# Nanobody mutations at a mixed apolar and basic site on an MmcQ-like protein

A surface that mixes apolar side chains with positive charges poses a double problem: a binder has to cover the former without stranding the latter, away from both water and a polar partner. The site examined here, on an MmcQ-like protein from Actinomycetota, was of this kind. Its strands carried aliphatic residues alongside lysine and arginine, and its loops added aromatic rings and hydrogen-bonding groups. All structures and binding outcomes below were computed, and none was measured in an assay.

Target sequence: MTRDLLVQICLEQPEAIEDFPFGEHVSVFKVGGKMFALLPFGSDVVSVTVKCDPGKAESLRQKYSAVRASNFHKKHWNRVFLDGSIPLKEIQEWIEDSYDLVVDNLPKTLRSRLQQEIRDLGD

Starting nanobody (VHH): QVQLVESGGGLVQAGASLRLSCAASGSLLNSDFSQFGWYRQAPGKQRELVAAIFFMDGYTNYADSVKGRFTISRDRAKNMVYLQMNSLKPEDTAVYYCNFLGIPDDGDKSSWGQGTQVTVSS

In silico complex, binder last:
């Protein structure tokens, strides 16, 4: 149930796709070919790994014991464990923030098209 | 870029054991978003997955034909990946390749070793 909600949040992002580059035990959510979230299957505790500004990433890890650094180059990723200590709404915002960070680094043409798509849907 | 060098292959009799090693070097080796794998290719056949280990959680995946006989493992400190092959059969004869798959910044990136021959005689 909780995992399905995270999948839904990830796939609701404009042009997001679900991919399985490491096999069926983990979902990788991408936009423009770049990962913005990673979500393992079958774990006792559901977790989602998201990109975050480095300063905010450290602050969140200090605030929440359920937020841990992901061992990825330059510490721009947090692994968030859904152990009940963090409201799902905040986790949703962190997924959306991760998506935005990834889109911000896409080539200008693709970035502009995605931003227009969001504007058209919201207006 | 990741470089991979396999070793440990050879000619053995059916029922024997071998341990393959893969020495890895390069950037992003210890990323949670990476996977090491062993693949094999017999003459006239497609390259097939033998075993894989996902770095983030240590999850392992095996081909049905090797389950219970082969074990993949890693040594993070030495950047080594191993394949312990027990109870070898003639049908395990193949060139074995180490593989690294890294994500996310550049899209899916795959690096391959040169391969090591394993020959199992009856």
């Amino acid at each position: 149930m909780t995992r399905d909600l995270l999948v839904q949040i990830c796939l609701e992002q404009p042009e997001a796709i679900e991919d399985f580059p490491f096999g069926e035990h983990v979902s990788v959510f991408k936009v423009g070919g770049k990962m913005f979230a990673l979500l393992p299957f079958g774990s006792d505790v559901v977790s989602v790994t998201v990109k975050c500004d480095p300063g905010k990433a450290e602050s969140l890890r200090q605030k929440y014991s359920a937020v841990r650094a992901s061992n990825f180059h330059k510490k721009h990723w947090n692994r968030v464990f859904l152990d009940g200590s963090i409201p799902l709404k905040e986790i949703q915002e962190w997924i959306e923030d991760s998506y935005d960070l990834v889109v911000d680094n896409l080539p200008k043409t693709l970035r502009s098209r995605l931003q227009q798509e969001i504007r058209d849907l919201g207006d | 870029q990741v470089q991979l060098v396999e070793s440990g292959g050879g000619l053995v009799q059916a029922g024997a054991s071998l341990r393959l090693s893969c020495a890895a070097s390069g950037s992003l080796l210890n990323s949670d978003f990476s996977q090491f794998g062993w693949y094999r290719q017999a003459p006239g056949k497609q390259r097939e997955l033998v075993a894989a280990i996902f770095f983030m959680d240590g999850y392992t995946n095996y081909a049905d034909s090797v389950k219970g006989r082969f074990t993949i493992s890693r040594d993070r400190a030495k950047n080594m990946v191993y394949l312990q092959m027990n109870s070898l059969k003639p049908e395990d004869t193949a060139v074995y390749y180490c593989n690294f798959l890294g994500i996310p910044d550049d899209g899916d990136k795959s690096s391959w070793g040169q391969g090591t021959q394993v020959t199992v005689s009856s």

Numbering ran sequentially along each chain and did not follow an antibody scheme. In the starting model, CDR1 placed F33 in a hydrophobic patch of the target and D32 against the target's S70 and N71. From CDR2, F54 and Y59 met the target's H25, while CDR3 laid L101 and I103 over the target's P21 and F22. Each round introduced a pair of nanobody mutations into the parent, meaning the best design up to that point.

## Round 1: D106L and G107N

D106L with G107N came out far behind the parent in the prediction, and both were discarded. These CDR3 positions had only grazed the target near K34, yet the variant could not be placed reliably. Such faint contacts did not explain the loss, although replacing a flexible glycine may have altered the loop.

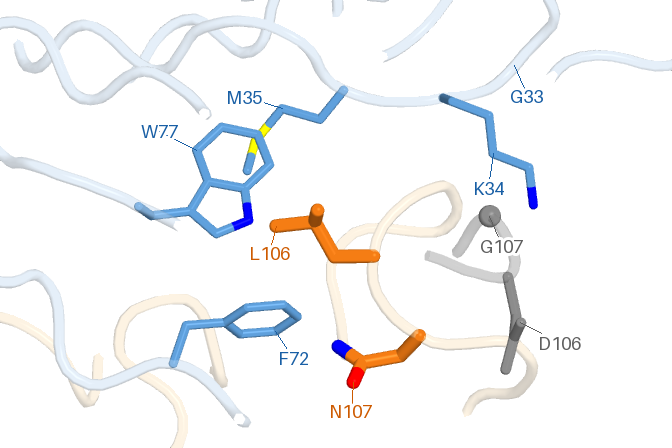
D106L and G107N overlaid on the parent's pose near target G33, K34 and M35, with old side chains gray, new ones orange and target residues blue. These views use one predicted model apiece and draw its polar contacts as dashes; a bond that most other predictions lack is treated as absent in the text.

## Round 2: F54G and M56G

Predicted binding was much weaker with F54G and M56G. In CDR2, F54 had rested against the target's F22, H25 and V26, and M56 against its L38 and R79. Glycine removed both side chains, and probably too much packing with them. No dependable pose remained, and the parent was kept.

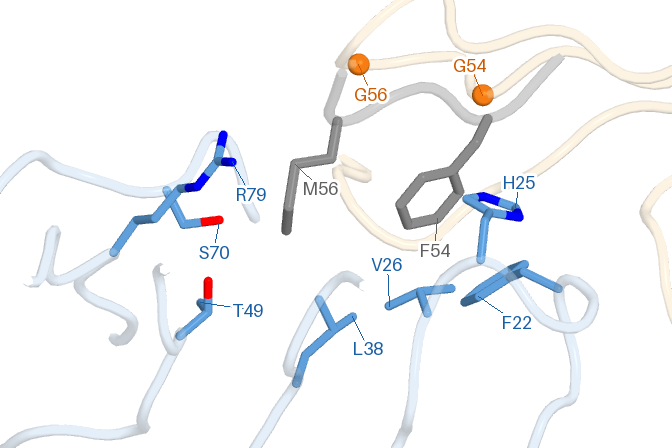
F54G and M56G overlaid on the parent's pose, with target F22, H25, V26, L38 and R79.

## Round 3: D32V and D105Q

The pairing of D32V and D105Q was predicted to be severely damaging and was dropped. D32 had hydrogen-bonded to the target's S70 and N71, and the backbone of CDR3's D105 to the target's K34. The variant's placement was uncertain. Valine's lack of a hydrogen-bonding side chain was one plausible cause, and the lost charge at 105 another.

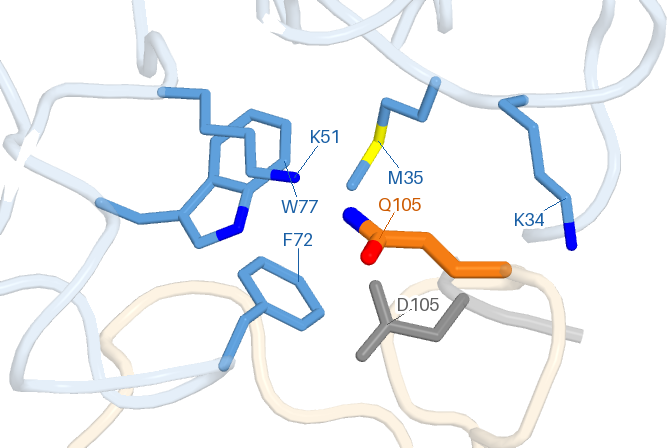
D105Q with target K34, K51, F72 and W77.

## Round 4: N30L and G107W

N30L and G107W also fell far behind in the prediction and were not retained. CDR1's N30 had brushed the target's N71, and G107 its G33 and K34. With no trustworthy pose for the variant, the cause stayed unclear, though tryptophan may have been too bulky for a glycine's place.

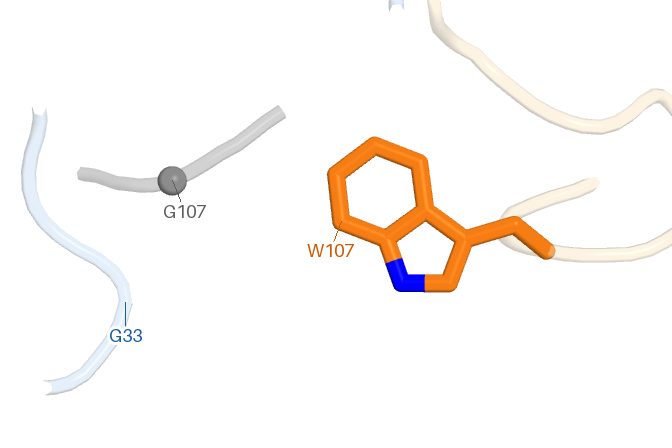
G107W overlaid on the parent's pose beside target G33.

## Round 5: N30L and F33L

Combining N30L with F33L gave much weaker predicted binding, so the parent stood. Unlike the peripheral N30, F33 had nestled among the target's M35, L38, T49, F72 and W77. Leucine may have underfilled that patch, but the variant's pose was unresolved, and N30L had also been present in the preceding loss.

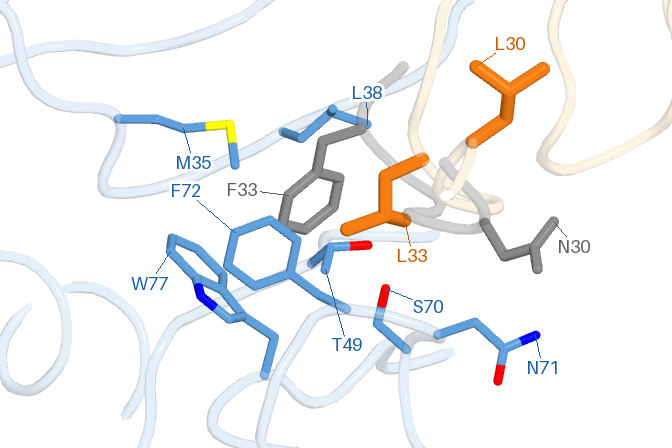
F33L and N30L overlaid on the parent's pose, with target M35, L38, T49, N71, F72 and W77.

## Round 6: Q35L and D105E

Q35L together with D105E was predicted to be highly damaging, and neither was carried forward. Q35, in CDR1, had leaned on the target's F22, and D105 had bonded through its backbone to the target's K34. In principle leucine suits an aromatic neighbour and glutamate preserves charge, so these contacts did not explain why no convincing complex emerged.

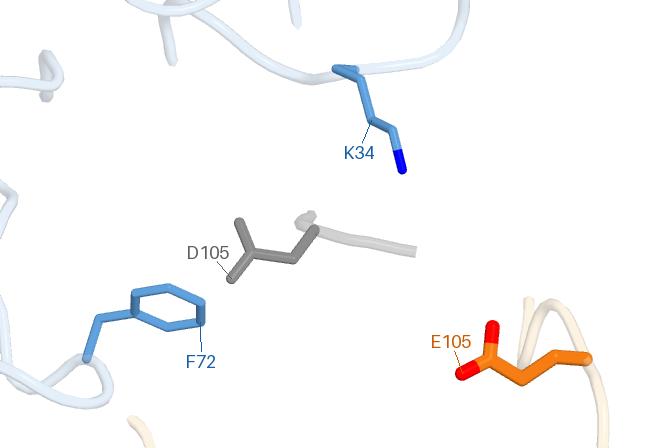
D105E overlaid on the parent's pose near target K34 and F72.

## Round 7: L28S and D32L

With L28S and D32L, the design came out far behind in the prediction and was set aside. Serine shortened a CDR1 side chain that had lain against the target's H73, while leucine removed the carboxylate beside the target's S70 and N71. No reliable pose was found. As in round 3, an apolar residue at 32 may have suited this polar loop poorly.

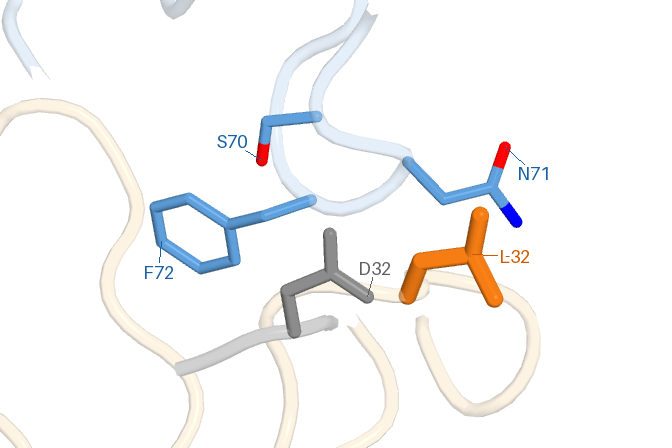
D32L with target S70, N71 and F72.

## Round 8: D32E and D105S

Predicted binding was far weaker for D32E with D105S, leaving the parent unchanged. Glutamate kept the acid near the target's S70 and N71 but lengthened its reach, and serine removed the charge from the residue whose backbone had met the target's K34. The variant could not be positioned with confidence, and the two effects could not be separated.

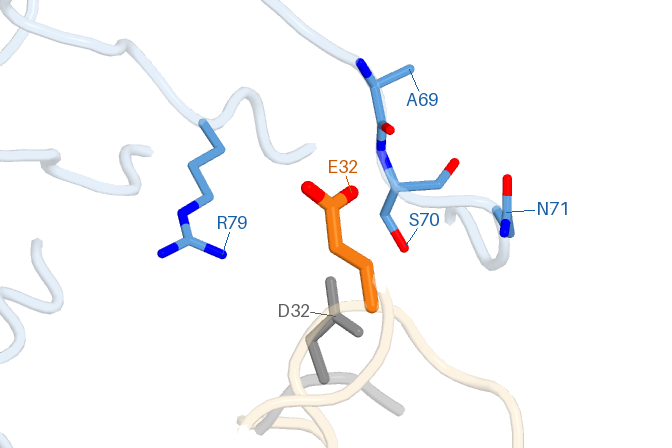
D32E with target S70, N71 and R79.

## Round 9: F54L and Y59N

F54L and Y59N were together predicted to be strongly damaging and were discarded. Both CDR2 rings had lain against the target's H25, with F54 also reaching its F22 and V26. Removing them at once may have left the histidine poorly supported, although the variant gave no dependable pose in which to check.

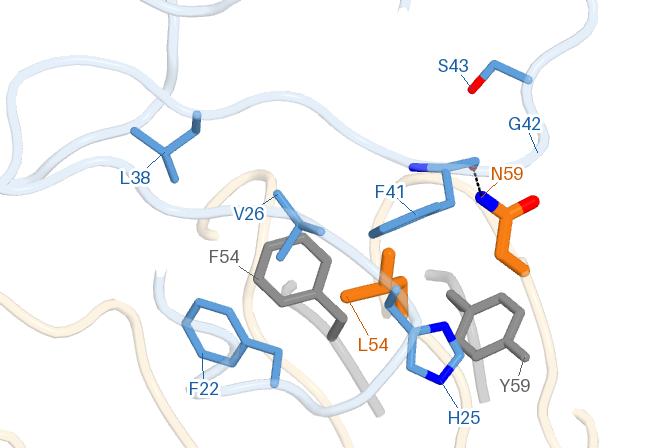
F54L and Y59N with target F22, H25, V26 and L38.

## Round 10: I103L and P104L

I103L with P104L came out ahead in the prediction and became the new parent. L103 kept the isoleucine's contacts with the target's P21 and F22 and extended to its V28 and M35. P104 had made no lasting contact, whereas L104 lightly touched the target's F72. The nanobody's D105 also gained a salt bridge to the target's K75.

Leucine branches farther from the backbone than isoleucine, which may have helped it reach the apolar strands, while removing proline may have let CDR3 settle differently. Neither mutation was tested alone.

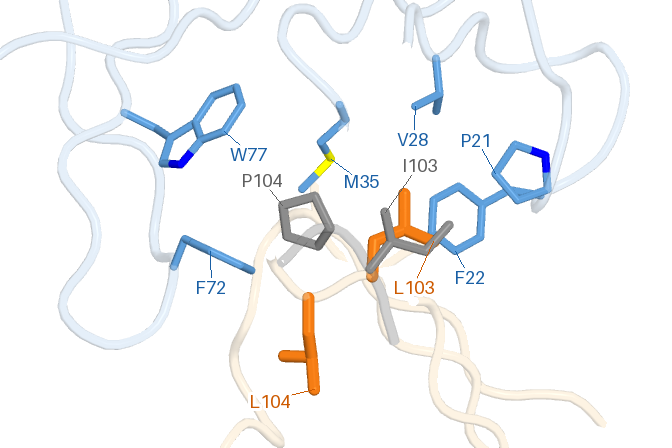
I103L and P104L with target P21, F22, V28, M35 and F72.

## Round 11: F33I and L101G

Relative to the new parent, F33I and L101G gave much weaker predicted binding and were dropped. Isoleucine removed the ring from the patch around the target's L38 and F72, and glycine removed the side chain covering its P21 and F22. Thinner hydrophobic packing in both places could account for the absence of a credible pose.

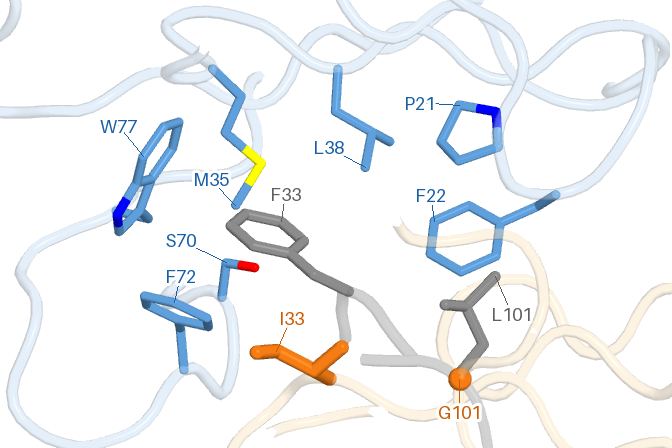
F33I and L101G overlaid on the parent's pose, with target P21, F22, M35, L38, F72 and W77.

## Round 12: L28H and F54L

L28H and F54L were predicted to be tolerated, finishing about level with the parent, which was kept. H28 still met the target's H73. F54 had contacted the target's F22, H25, V26 and L38, of which L54 retained only F22, while the nanobody's M56 picked up the target's P40. A ring at 54 was thus dispensable here. This cast suspicion on Y59N in round 9, although the parents differed.

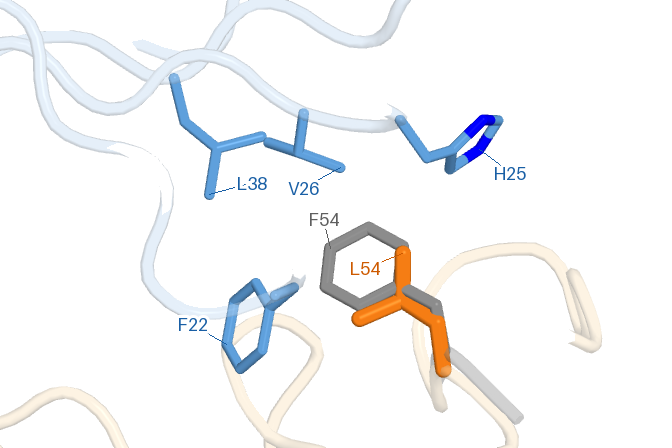
F54L with target F22, H25, V26 and L38.

## Round 13: D57R and L101T

The variant carrying D57R and L101T trailed far behind in the prediction and was not kept. CDR2's D57 had sat just within reach of the target's P40 and R79, so arginine may have brought like charges together. Threonine also offered less apolar surface than L101 to the target's P21 and F22. The pose was too uncertain to distinguish these explanations.

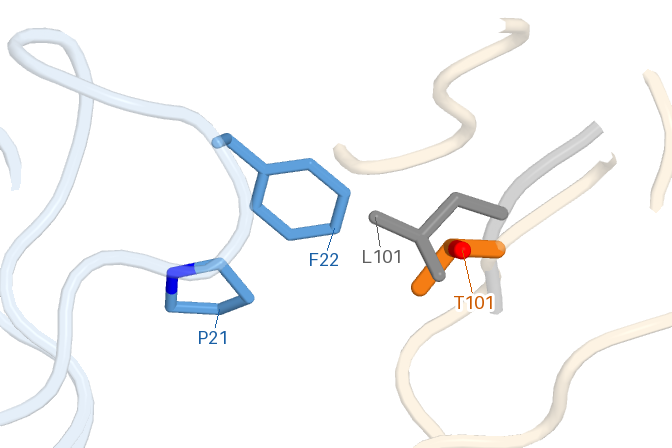
L101T with target P21 and F22.

## Round 14: L28I and Y59R

Predicted binding was weaker with L28I and Y59R, and the parent remained. R59 stayed against the target's H25 and added a hydrogen bond to it, but I28 lost hold of the target's H73. The nanobody's D32 gave up its backbone-to-backbone bond with the target's N71, and F33 shifted from the target's M35 and W77 toward V26. These CDR1 changes may have outweighed the gains, which included a hydrogen bond from D105 to the target's W77.

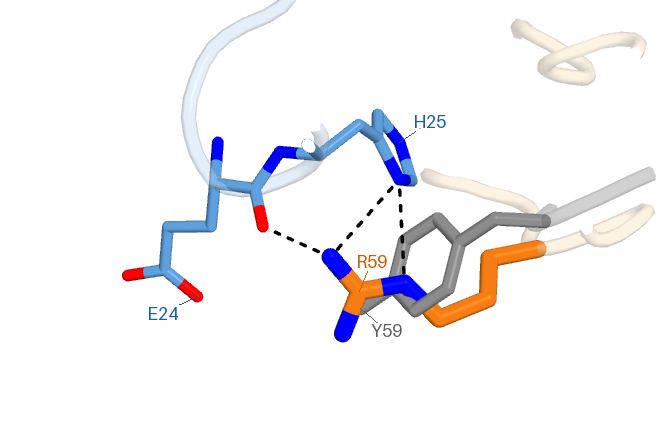
Y59R with target E24 and H25.

## Round 15: D32E and F33Y

D32E with F33Y was predicted to be advantageous, and both were carried forward. E32 still hydrogen-bonded to the target's S70 and N71, and its longer side chain formed a salt bridge with the target's R79. Y33 kept the target's L38, T49 and F72, exchanged M35 and W77 for F22 and V26, and gained a hydrogen bond to T49.

Elsewhere, M56 moved from the target's L38 to P40, D57 met the target's H25, and D105 settled against the target's W77. L28 and L103 lost contact with the target's H73 and V28, respectively. Adding polar partners while keeping an aromatic ring plausibly explained the gain. D32E had accompanied a large loss in round 8, however, so its value may have depended on its context.

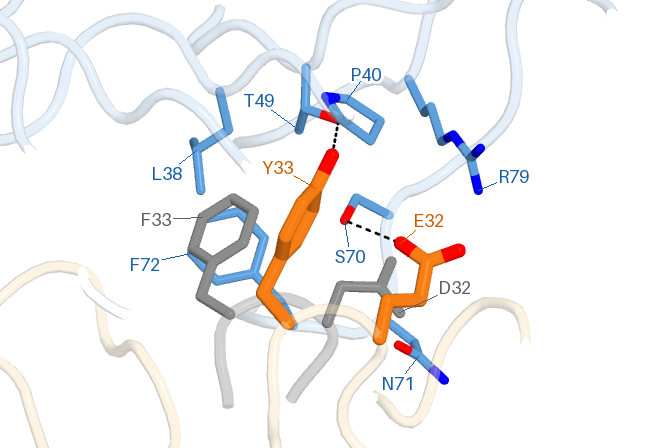
F33Y and D32E with target L38, T49, S70, N71, F72 and R79.

## Round 16: Y59R and D105E

Y59R and D105E were predicted to be very damaging and were not adopted. R59, like the tyrosine, lay against the target's H25. In this parent, D105 formed a salt bridge with the target's K51 and contacted its H73 and W77. E105 kept the bridge, traded H73 for F72 and hydrogen-bonded to W77.

The cost appeared in CDR1, where E32 lost its backbone bond to the target's N71 and Y33 parted from the target's T49. Both variants containing R59 had now disturbed CDR1, though neither isolated that mutation.

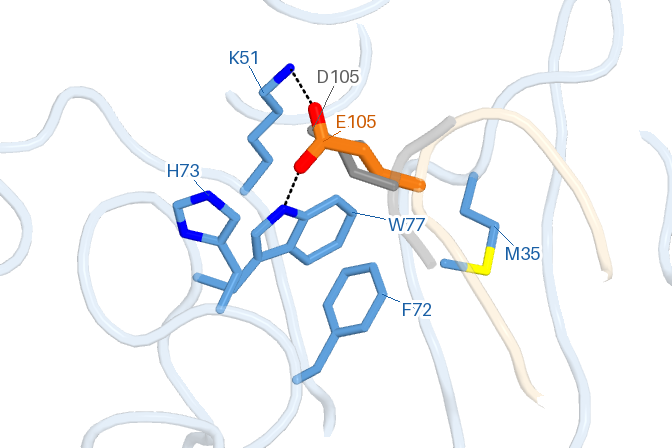
D105E with target K51, F72, H73 and W77.

## Round 17: Y59F and D106Y

Y59F with D106Y came out behind in the prediction, and the parent was retained. F59 still rested on the target's H25, and Y106, like the aspartate, only skimmed the target's K34. The contacts left the decline unexplained, though a hydroxyl and a negative charge had been lost.

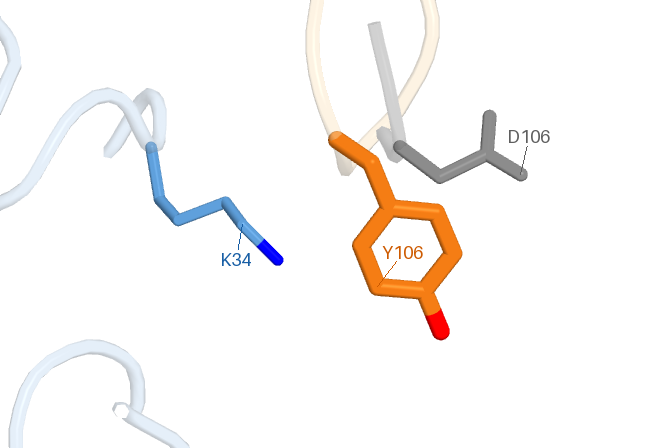
D106Y beside target K34.

## The resulting design

The best design overall came from round 15 and carried D32E, F33Y, I103L and P104L. Its predicted binding was much stronger than that of the starting nanobody, although the modelled interface was only moderately certain.

Final sequence: QVQLVESGGGLVQAGASLRLSCAASGSLLNSEYSQFGWYRQAPGKQRELVAAIFFMDGYTNYADSVKGRFTISRDRAKNMVYLQMNSLKPEDTAVYYCNFLGLLDDGDKSSWGQGTQVTVSS

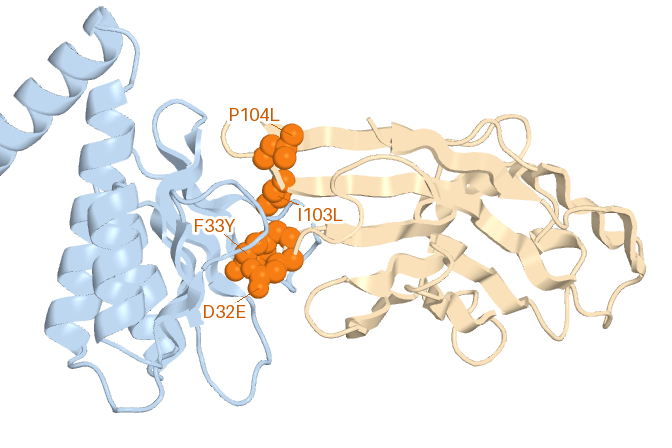
The final complex, with the target pale blue, the nanobody pale orange and side chains that differ from the start as orange spheres.

## What the predictions favored at this site

Because mutations came in pairs, these preferences remain inferences. In CDR1, the predictions favored an acid at 32 and an aromatic ring at 33, best as glutamate reaching the target's R79 and tyrosine bonding to its T49. In CDR3, they favored leucines at 101 and 103 over the target's P21 and F22, with leucine at 104 and aspartate at 105 near the target's K51. In CDR2, they favored keeping Y59 and D57 beside the target's H25, with apolar side chains at 54 and 56. Positions 28 and 54 allowed some latitude.

The predictions argued against apolar residues at 32, aliphatic ones at 33, smaller side chains at 101, glycines at 54 and 56, and arginine at 57. Every variant that replaced N30, Q35, Y59, D105, D106 or G107 also came out behind, so neither a faint contact nor a conservative substitution guaranteed that a change would be tolerated.